A helical tyrosine, lying against the antibody's third heavy-chain loop, marked the binding site on methylated-DNA--[protein]-cysteine S-methyltransferase. The binder was an antibody Fv, with heavy (HC) and light (LC) chains each numbered sequentially; residues without a chain label belong to the target. All structures and binding effects described here were computed, not measured.

Target sequence: MTVKFQEAVLNRVKQIPKGKVTTYGEIARVITGTVTAARAVGQAVARNQYPIIIPCHRVVRSSGDLGGYSLGLDKKIGLLSAEGIEIIGGKILNFEQVLFLFQEKNKRRKSSCVLIRSL

Starting Fv: VH: QVQLVQSGAEVKKPGSSVKVSCKASGYTSVSASDNWVRQAPGQGLEYLGIIYPLDGTANYNEKFKGRVTITADKSTSTAYMELSSLRSEDTAVYYCARTQTDKDYDFYAVHVWGQGTMVTVSS VL: DVVMTQSPLSLPVTLGQPASISCRSSQSAENNYGLTFLYWFQQRPGQSPRRLIYQVSNRDSGVPDRFSGSGSGTDFTLKISRVEAEDVGVYYCMQERSDLWTFGQGTKLEIK

The two are predicted to dock like this:
Amino acid sequence: MTVKFQEAVLNRVKQIPKGKVTTYGEIARVITGTVTAARAVGQAVARNQYPIIIPCHRVVRSSGDLGGYSLGLDKKIGLLSAEGIEIIGGKILNFEQVLFLFQEKNKRRKSSCVLIRSL
Amino acid sequence: QVQLVQSGAEVKKPGSSVKVSCKASGYTSVSASDNWVRQAPGQGLEYLGIIYPLDGTANYNEKFKGRVTITADKSTSTAYMELSSLRSEDTAVYYCARTQTDKDYDFYAVHVWGQGTMVTVSS
Amino acid sequence: DVVMTQSPLSLPVTLGQPASISCRSSQSAENNYGLTFLYWFQQRPGQSPRRLIYQVSNRDSGVPDRFSGSGSGTDFTLKISRVEAEDVGVYYCMQERSDLWTFGQGTKLEIK
């Protein structure tokens, strides 16, 4: 895992809105195209030096279980609860309703439309 | 643990289409992809394409683009592969394979295959 | 396009002896993030394929420790330290690139 990968992961974490969560697998998928990179995503999140500024508390397990957090599980629960996310027994209630999916598919189109505009 | 069960064997005439289903049961992760692979008798594995069931995004091996369509129905946890304009060369076992984050170990991606669906194209 | 080339294509082995299968990629399999999505599959006679190794060297759950994967760049190897009768089958390497898969042509392992 490289510094470039860690930066890509943390940049995606910044995009998770307040009151939403995403999974390690979803970050892996949007960055690499495969969920098999979820372990590397977890390592990058764990090494986040700015945990409140970069909201890694919003990254959870695919089951809706919270997973780990660099400032401890109690702090993760507190941050998510303050954002309106209900947690019971370490598990997010209504997980599907708070699940955030990245929209970015990196499909490049040929740029012939630029020429059309200049006409 | 997730398990994949595919639809039954099919015999088709050239020029027709086939649609193979792949139902996932057990734990199904939101972080998943379904891939389709075929194997002609006595031959190696040949890749067809992928779908991400949660958002329905699909991508295809260029060789099959225009003939293959991969879809998913989230409500039934079922993926579908449809191959059109069938030829005798399309006679093969068709497999679905799922990669998804594990229930207990998010940092491990479980990988499972369906049992395969024999499609025979004969005139 | 990426081409995956396996050698040997046929591998007769005496029970209890080691086996080694080579897989070569026409381009480096390492992506811009330093990750290599290189996999090994086993297909026993009459069965679906089964993943053995993911990301070059990691054994899948339930795969015996006599299986090991190694390599980097363009050259990868699957080793079986002591071949058992249940290891008969065809072994495939596979590379995942831009979410699409490319298989090697397969190596048939037989007991001689």
């Amino acid at each position: 895992m490289t510094v470039k990968f860690q930066e890509a992961v943390l940049n995606r974490v910044k995009q998770i809105p307040k009151g939403k969560v995403t999974t390690y697998g979803e970050i892996a998928r949007v960055i690499t195209g495969t969920v098999t990179a979820a372990r590397a995503v977890g390592q990058a999140v764990a090494r986040n030096q700015y945990p409140i500024i970069i909201p890694c508390h919003r990254v959870v397990r695919s089951s809706g279980d919270l997973g780990g957090y660099s400032l401890g599980l109690d702090k993760k629960i507190g941050l998510l609860s303050a954002e309106g996310i209900e947690i019971i027994g370490g598990k997010i209630l209504n997980f599907e309703q708070v699940l955030f999916l990245f929209q970015e598919k990196n499909k490049r189109r040929k740029s012939s439309c630029v020429l059309i505009r200049s006409l | 643990q997730v398990q994949l069960v595919q639809s039954g064997a099919e015999v088709k005439k050239p020029g027709s289409s086939v649609k193979v289903s792949c139902k996932a049961s057990g734990y199904t992760s939101v972080s998943a992809s379904d891939n389709w692979v075929r194997q002609a008798p006595g031959q190696g594995l040949e890749y067809l394409g992928i779908i991400y069931p949660l958002d329905g995004t699909a991508n295809y091996n260029e060789k099959f683009k225009g003939r293959v369509t991969i879809t998913a129905d989230k409500s039934t946890s079922t993926a579908y592969m449809e191959l059109s304009s069938l030829r005798s060369e399309d006679t093969a076992v068709y497999y679905c394979a799922r990669t998804q984050t594990d229930k207990d170990y998010d940092f491990y991606a479980v990988h499972v295959w369906g049992q395969g669906t024999m499609v025979t194209v004969s005139s | 396009d990426v081409v995956m080339t396996q050698s040997p294509l046929s591998l007769p082995v005496t029970l209890g002896q080691p086996a080694s299968i080579s897989c070569r990629s026409s381009q480096s399999a390492e992506n811009n993030y330093g990750l290599t999505f290189l996999y090994w599959f086993q297909q026993r006679p009459g069965q679906s394929p089964r993943r053995l190794i993911y990301q070059v060297s990691n054994r899948d759950s339930g795969v015996p420790d006599r299986f090991s994967g190694s390599g980097s760049g363009t050259d990868f190897t699957l080793k079986i330290s002591r071949v058992e009768a249940e290891d008969v089958g065809v072994y495939y390497c596979m590379q995942e690139r831009s979410d699409l898969w490319t298989f090697g042509q397969g190596t048939k392992l037989e007991i001689k």

The first variant combined HC aspartate 106 to leucine with LC tyrosine 33 to glutamate. The aspartate had contacted Tyr24, Arg61 and the Ser62 backbone, and the tyrosine Thr2, Lys4, Phe5, Ala8 and Ile31. The predicted result was a large loss of binding. No reliable pose emerged, but removing an acid beside an arginine and placing one against a largely nonpolar patch were both plausible costs.

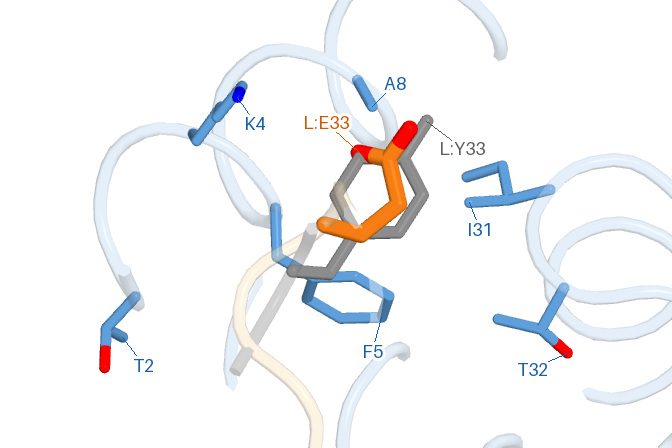
LC tyrosine 33 to glutamate is shown with target Lys4, Phe5, Ala8 and Ile31 (old side chain gray, new orange, target blue). Only one of the repeated predictions is pictured each time, with dashes for its possible hydrogen bonds; some don't hold up in repeat predictions, and the text doesn't count them.

HC valine 30 to tryptophan was paired with HC phenylalanine 107 to glutamate. The valine had rested on Ser62 and Leu99, the phenylalanine on Tyr24, Ala38, Arg39 and Gly42. When these edits entered the parent sequence, predicted binding was weakened. The pose was uncertain, leaving crowding by tryptophan and lost aromatic packing as possible causes.

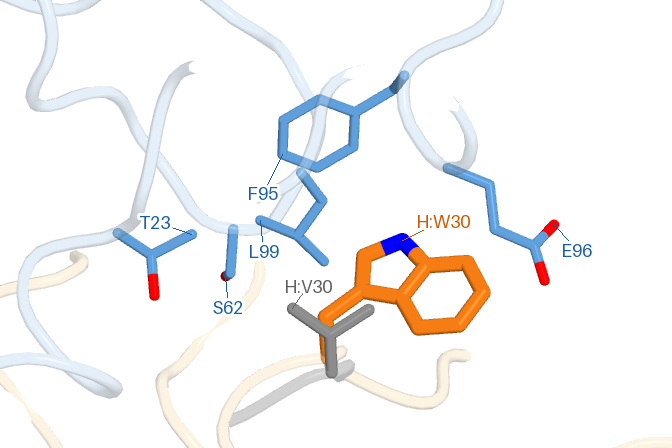
HC valine 30 to tryptophan is shown with target Ser62, Phe95 and Leu99.

HC valine 30 to proline altered the same contact with Ser62 and Leu99 on its own. With proline in place, the binder was predicted to far outbind the parent sequence, and the edit was kept. Proline lay against Leu101, and HC Ser31 exchanged its hydrogen bond to Thr23 for one to Glu26, while HC Ser29 released Ser62. The constrained backbone probably reseated the loop more favorably.

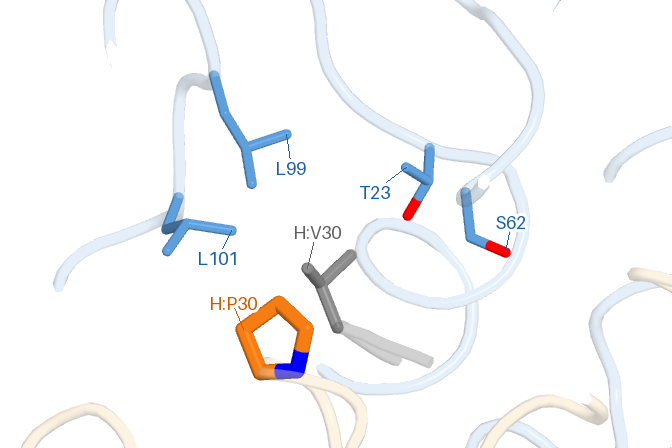
HC valine 30 to proline is shown with target Ser62, Leu99 and Leu101.

HC serine 31 to arginine and HC tyrosine 105 to phenylalanine replaced residues hydrogen-bonded to Glu26 and Arg39, respectively. Computed binding suffered severely. No dependable pose was available to explain this, although arginine may have been too long for the space beside Glu26.

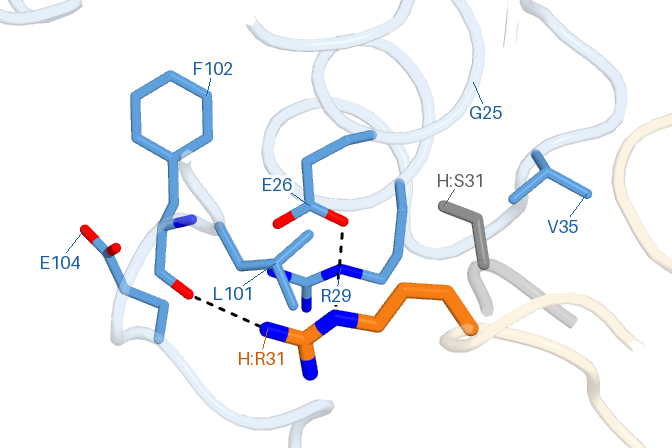
HC serine 31 to arginine is shown with target Gly25, Glu26 and Arg29.

HC phenylalanine 107 to threonine came with LC tyrosine 33 to tryptophan, changing the rings on the Tyr24 and Phe5 patches, respectively. The pair sharply reduced modelled binding. Tryptophan retained the tyrosine's contacts, whereas threonine lost Tyr24 and Gly42, and neighboring HC Asp106 let go of Ser62. This suggested that the missing HC ring mattered, although the edits were not separated.

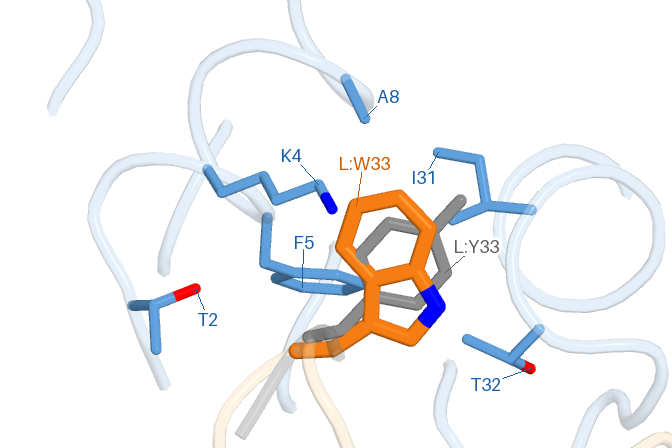
LC tyrosine 33 to tryptophan is shown with target Thr2, Lys4, Phe5 and Ile31.

HC proline 30 to phenylalanine was combined with HC tyrosine 52 to tryptophan. The proline had touched Leu101; the tyrosine had lain against Arg29 and Gly33, hydrogen-bonding to the latter's backbone. The expected result was much weaker binding. Phenylalanine shifted to Phe95, Glu96 and Leu99, tryptophan lacked the backbone bond, and HC Ser31 lost Glu26. The larger rings may have displaced both loops.

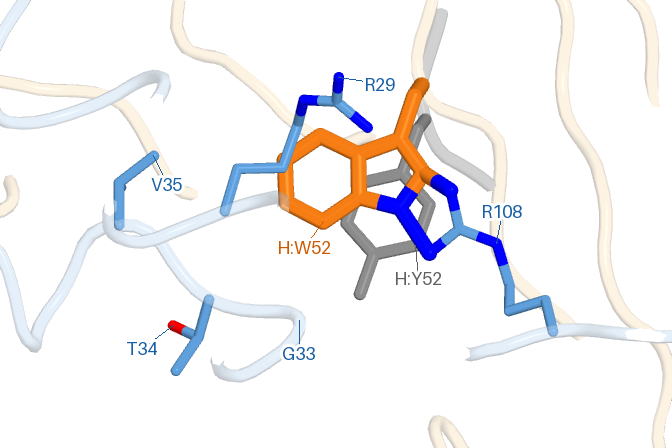
HC tyrosine 52 to tryptophan is shown with target Arg29, Gly33 and Thr34.

HC leucine 54 to tyrosine accompanied LC asparagine 32 to glutamate. The leucine had contacted Leu101, while the asparagine only grazed Thr2 and Lys4. When both were introduced, predicted binding improved, and this variant became the parent sequence. Tyrosine stayed on Leu101, glutamate formed a salt bridge with Lys4, and HC Asp55 formed another with Arg29, although HC Asp106 lost its bridge to Arg61. Charge pairing probably helped, but neither edit was tested alone.

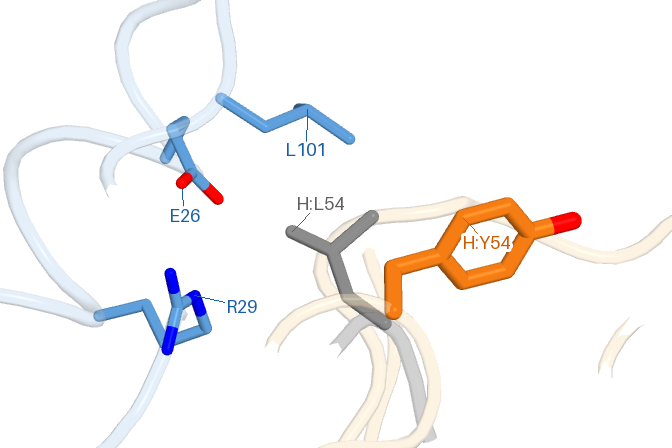
HC leucine 54 to tyrosine is shown with target Glu26, Arg29 and Leu101.

HC threonine 101 to proline was tested with HC tyrosine 105 to asparagine. The threonine had made marginal contact with Gly25, Val35 and Ser62, and the tyrosine had hydrogen-bonded to Arg39. With both in place, the modelled binder outbound the parent sequence, and both were carried forward. Proline settled on Val35, while Arg61 gained a hydrogen bond from the asparagine, packing from HC Phe107 and its former bridge to HC Asp106. Together the edits appeared to organize the loop around this arginine.

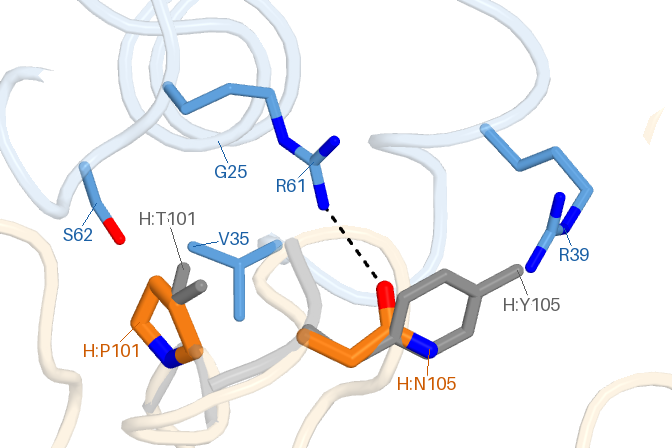
HC threonine 101 to proline and HC tyrosine 105 to asparagine are shown with target Val35, Arg39 and Arg61.

HC serine 31 to leucine replaced the small residue hydrogen-bonded to Glu26. Predicted binding suffered greatly. Leucine touched Gly25, Glu26 and Val35 without that bond, while HC Pro30 left Leu101 and HC Asp55 lost its bridge to Arg29. The added nonpolar bulk apparently came at the expense of neighboring contacts.

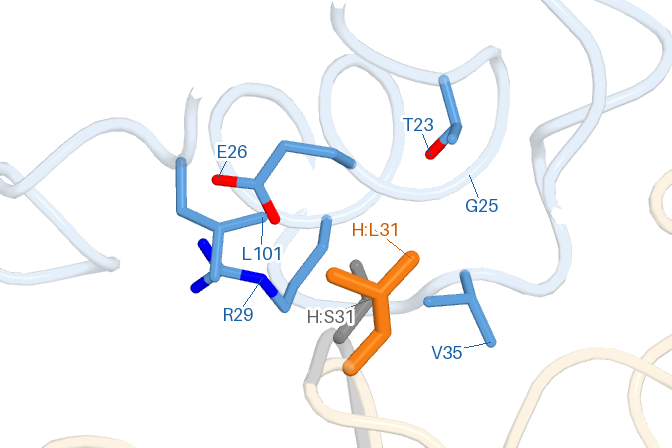
HC serine 31 to leucine is shown with target Gly25, Glu26 and Val35.

HC proline 30 to methionine and HC tyrosine 52 to serine changed the residue on Leu101 and the ring on Arg29 and Gly33. Their effect was to reduce computed binding steeply. Methionine reached Glu96 and Leu101, and serine hydrogen-bonded to Arg29 but no longer met Gly33. Lost loop rigidity, the lost Gly33 bond or both could account for this, as with the earlier pair at these positions.

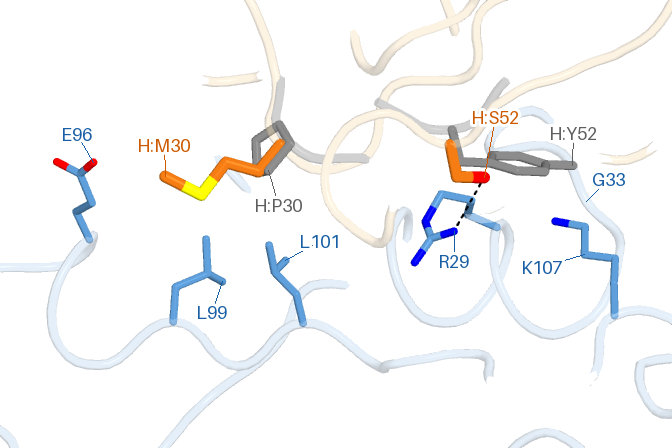
HC proline 30 to methionine and HC tyrosine 52 to serine are shown with target Arg29, Gly33, Glu96 and Leu101.

HC proline 101 to leucine changed only a residue resting on Val35. The predicted result was a loss of binding. Leucine kept Val35 and added Gly25 and Ala38, but HC Phe107 parted from Arg61 and LC Gln55 from Thr36. Proline's compact shape probably suited the loop better than a longer reach did.

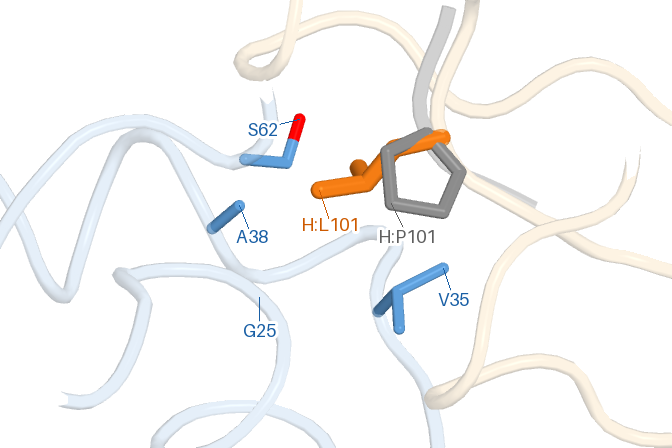
HC proline 101 to leucine is shown with target Gly25, Val35 and Ala38.

HC aspartate 55 to histidine was joined by LC aspartate 99 to glycine. The HC aspartate had bridged to Arg29 and touched Gln103; the LC aspartate only brushed Thr32 and Gly33. When these were introduced, predicted binding was essentially unchanged, and the parent sequence was retained. Histidine hydrogen-bonded to Glu26 and Arg29, perhaps offsetting the lost salt bridge, while glycine remained peripheral.

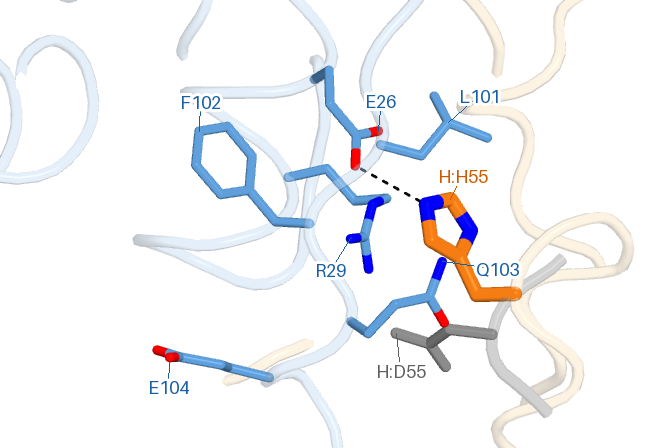
HC aspartate 55 to histidine is shown with target Glu26, Arg29 and Gln103.

HC aspartate 55 to arginine and HC phenylalanine 107 to tyrosine altered the partner of Arg29 and the ring on Tyr24, Ala38, Arg39 and Arg61. With these in place, the binder was predicted to fall far short of the parent sequence. The new arginine paired with Glu104 instead of Arg29, and tyrosine exchanged Arg61 for Gly42. Repulsion from Arg29 or a poorly accommodated hydroxyl may have been responsible.

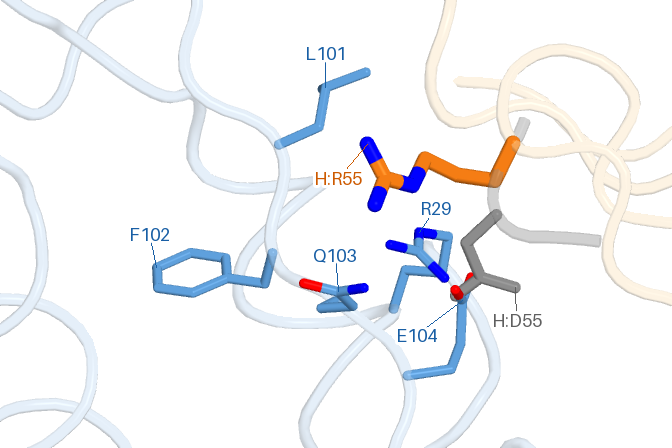
HC aspartate 55 to arginine is shown with target Arg29, Leu101 and Glu104.

HC glycine 56 to asparagine added a side chain at a position lacking persistent target contact. Modelled binding was about the same, and the edit was not adopted. HC Asp55 gained packing against Arg29 and HC Thr57 against Lys105, but the asparagine itself stayed unengaged, which probably explained the tolerance.

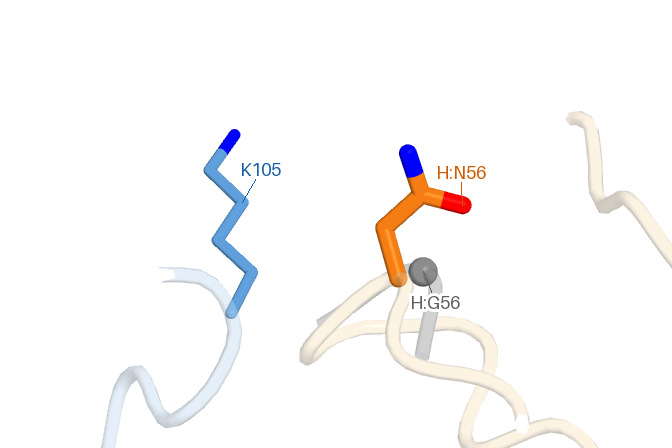
HC glycine 56 to asparagine is shown with target Lys105.

HC serine 31 to threonine was combined with HC aspartate 55 to histidine, changing the partners of Glu26 and Arg29. The combination reduced predicted binding. Histidine again bonded to both residues, but threonine touched Glu26 without a hydrogen bond, and HC Pro30 and HC Pro101 lost Leu101 and Val35, respectively. Since histidine had been tolerated in another pairing, threonine was the likelier cause.

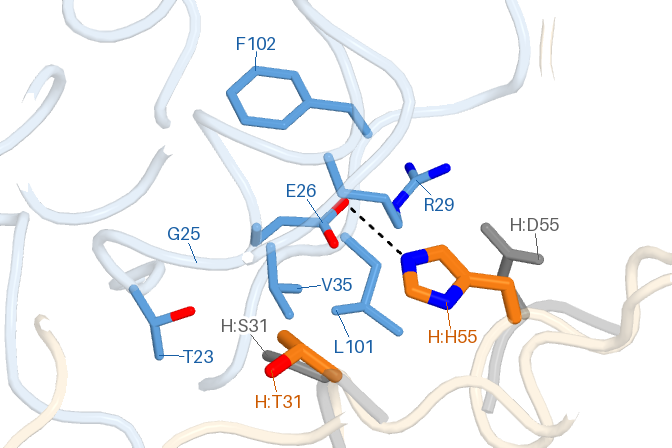
HC aspartate 55 to histidine and HC serine 31 to threonine are shown with target Glu26, Arg29 and Leu101, with the old binder laid onto the new pose.

The best design carried HC valine 30 to proline, HC leucine 54 to tyrosine, HC threonine 101 to proline, HC tyrosine 105 to asparagine and LC asparagine 32 to glutamate. It was predicted to bind far better than the start, through a confidently modelled interface.

Final Fv: VH: QVQLVQSGAEVKKPGSSVKVSCKASGYTSPSASDNWVRQAPGQGLEYLGIIYPYDGTANYNEKFKGRVTITADKSTSTAYMELSSLRSEDTAVYYCARTQPDKDNDFYAVHVWGQGTMVTVSS VL: DVVMTQSPLSLPVTLGQPASISCRSSQSAENEYGLTFLYWFQQRPGQSPRRLIYQVSNRDSGVPDRFSGSGSGTDFTLKISRVEAEDVGVYYCMQERSDLWTFGQGTKLEIK

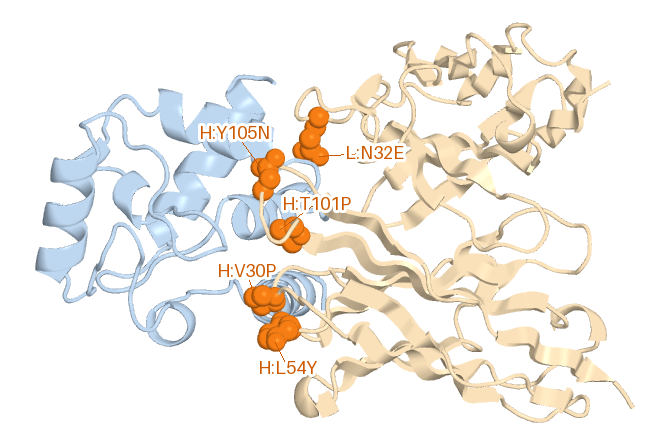
The final complex is shown with the target pale blue, the binder pale orange and side chains differing from the start as orange spheres.

Overall, the predictions favored proline at HC 30 against Leu101 and at HC 101 against Val35, with a small hydrogen-bonding serine at HC 31 beside Glu26; single edits supported all three. Paired edits pointed, less directly, to tyrosine at HC 52 on Arg29 and Gly33, tyrosine at HC 54 on Leu101, phenylalanine at HC 107 on Tyr24 and Ala38, and an aromatic ring at LC 33 on the Phe5 patch. The target's basic residues were best met by acidic or polar partners: LC Glu32 for Lys4, HC Asp55 or histidine for Arg29, and HC Asn105 and HC Asp106 for Arg61. The predictions disfavored enlarging HC 31 or replacing either proline with a bulky residue, as well as variants that removed the ring at HC 52, HC 107 or LC 33 or put arginine at HC 55.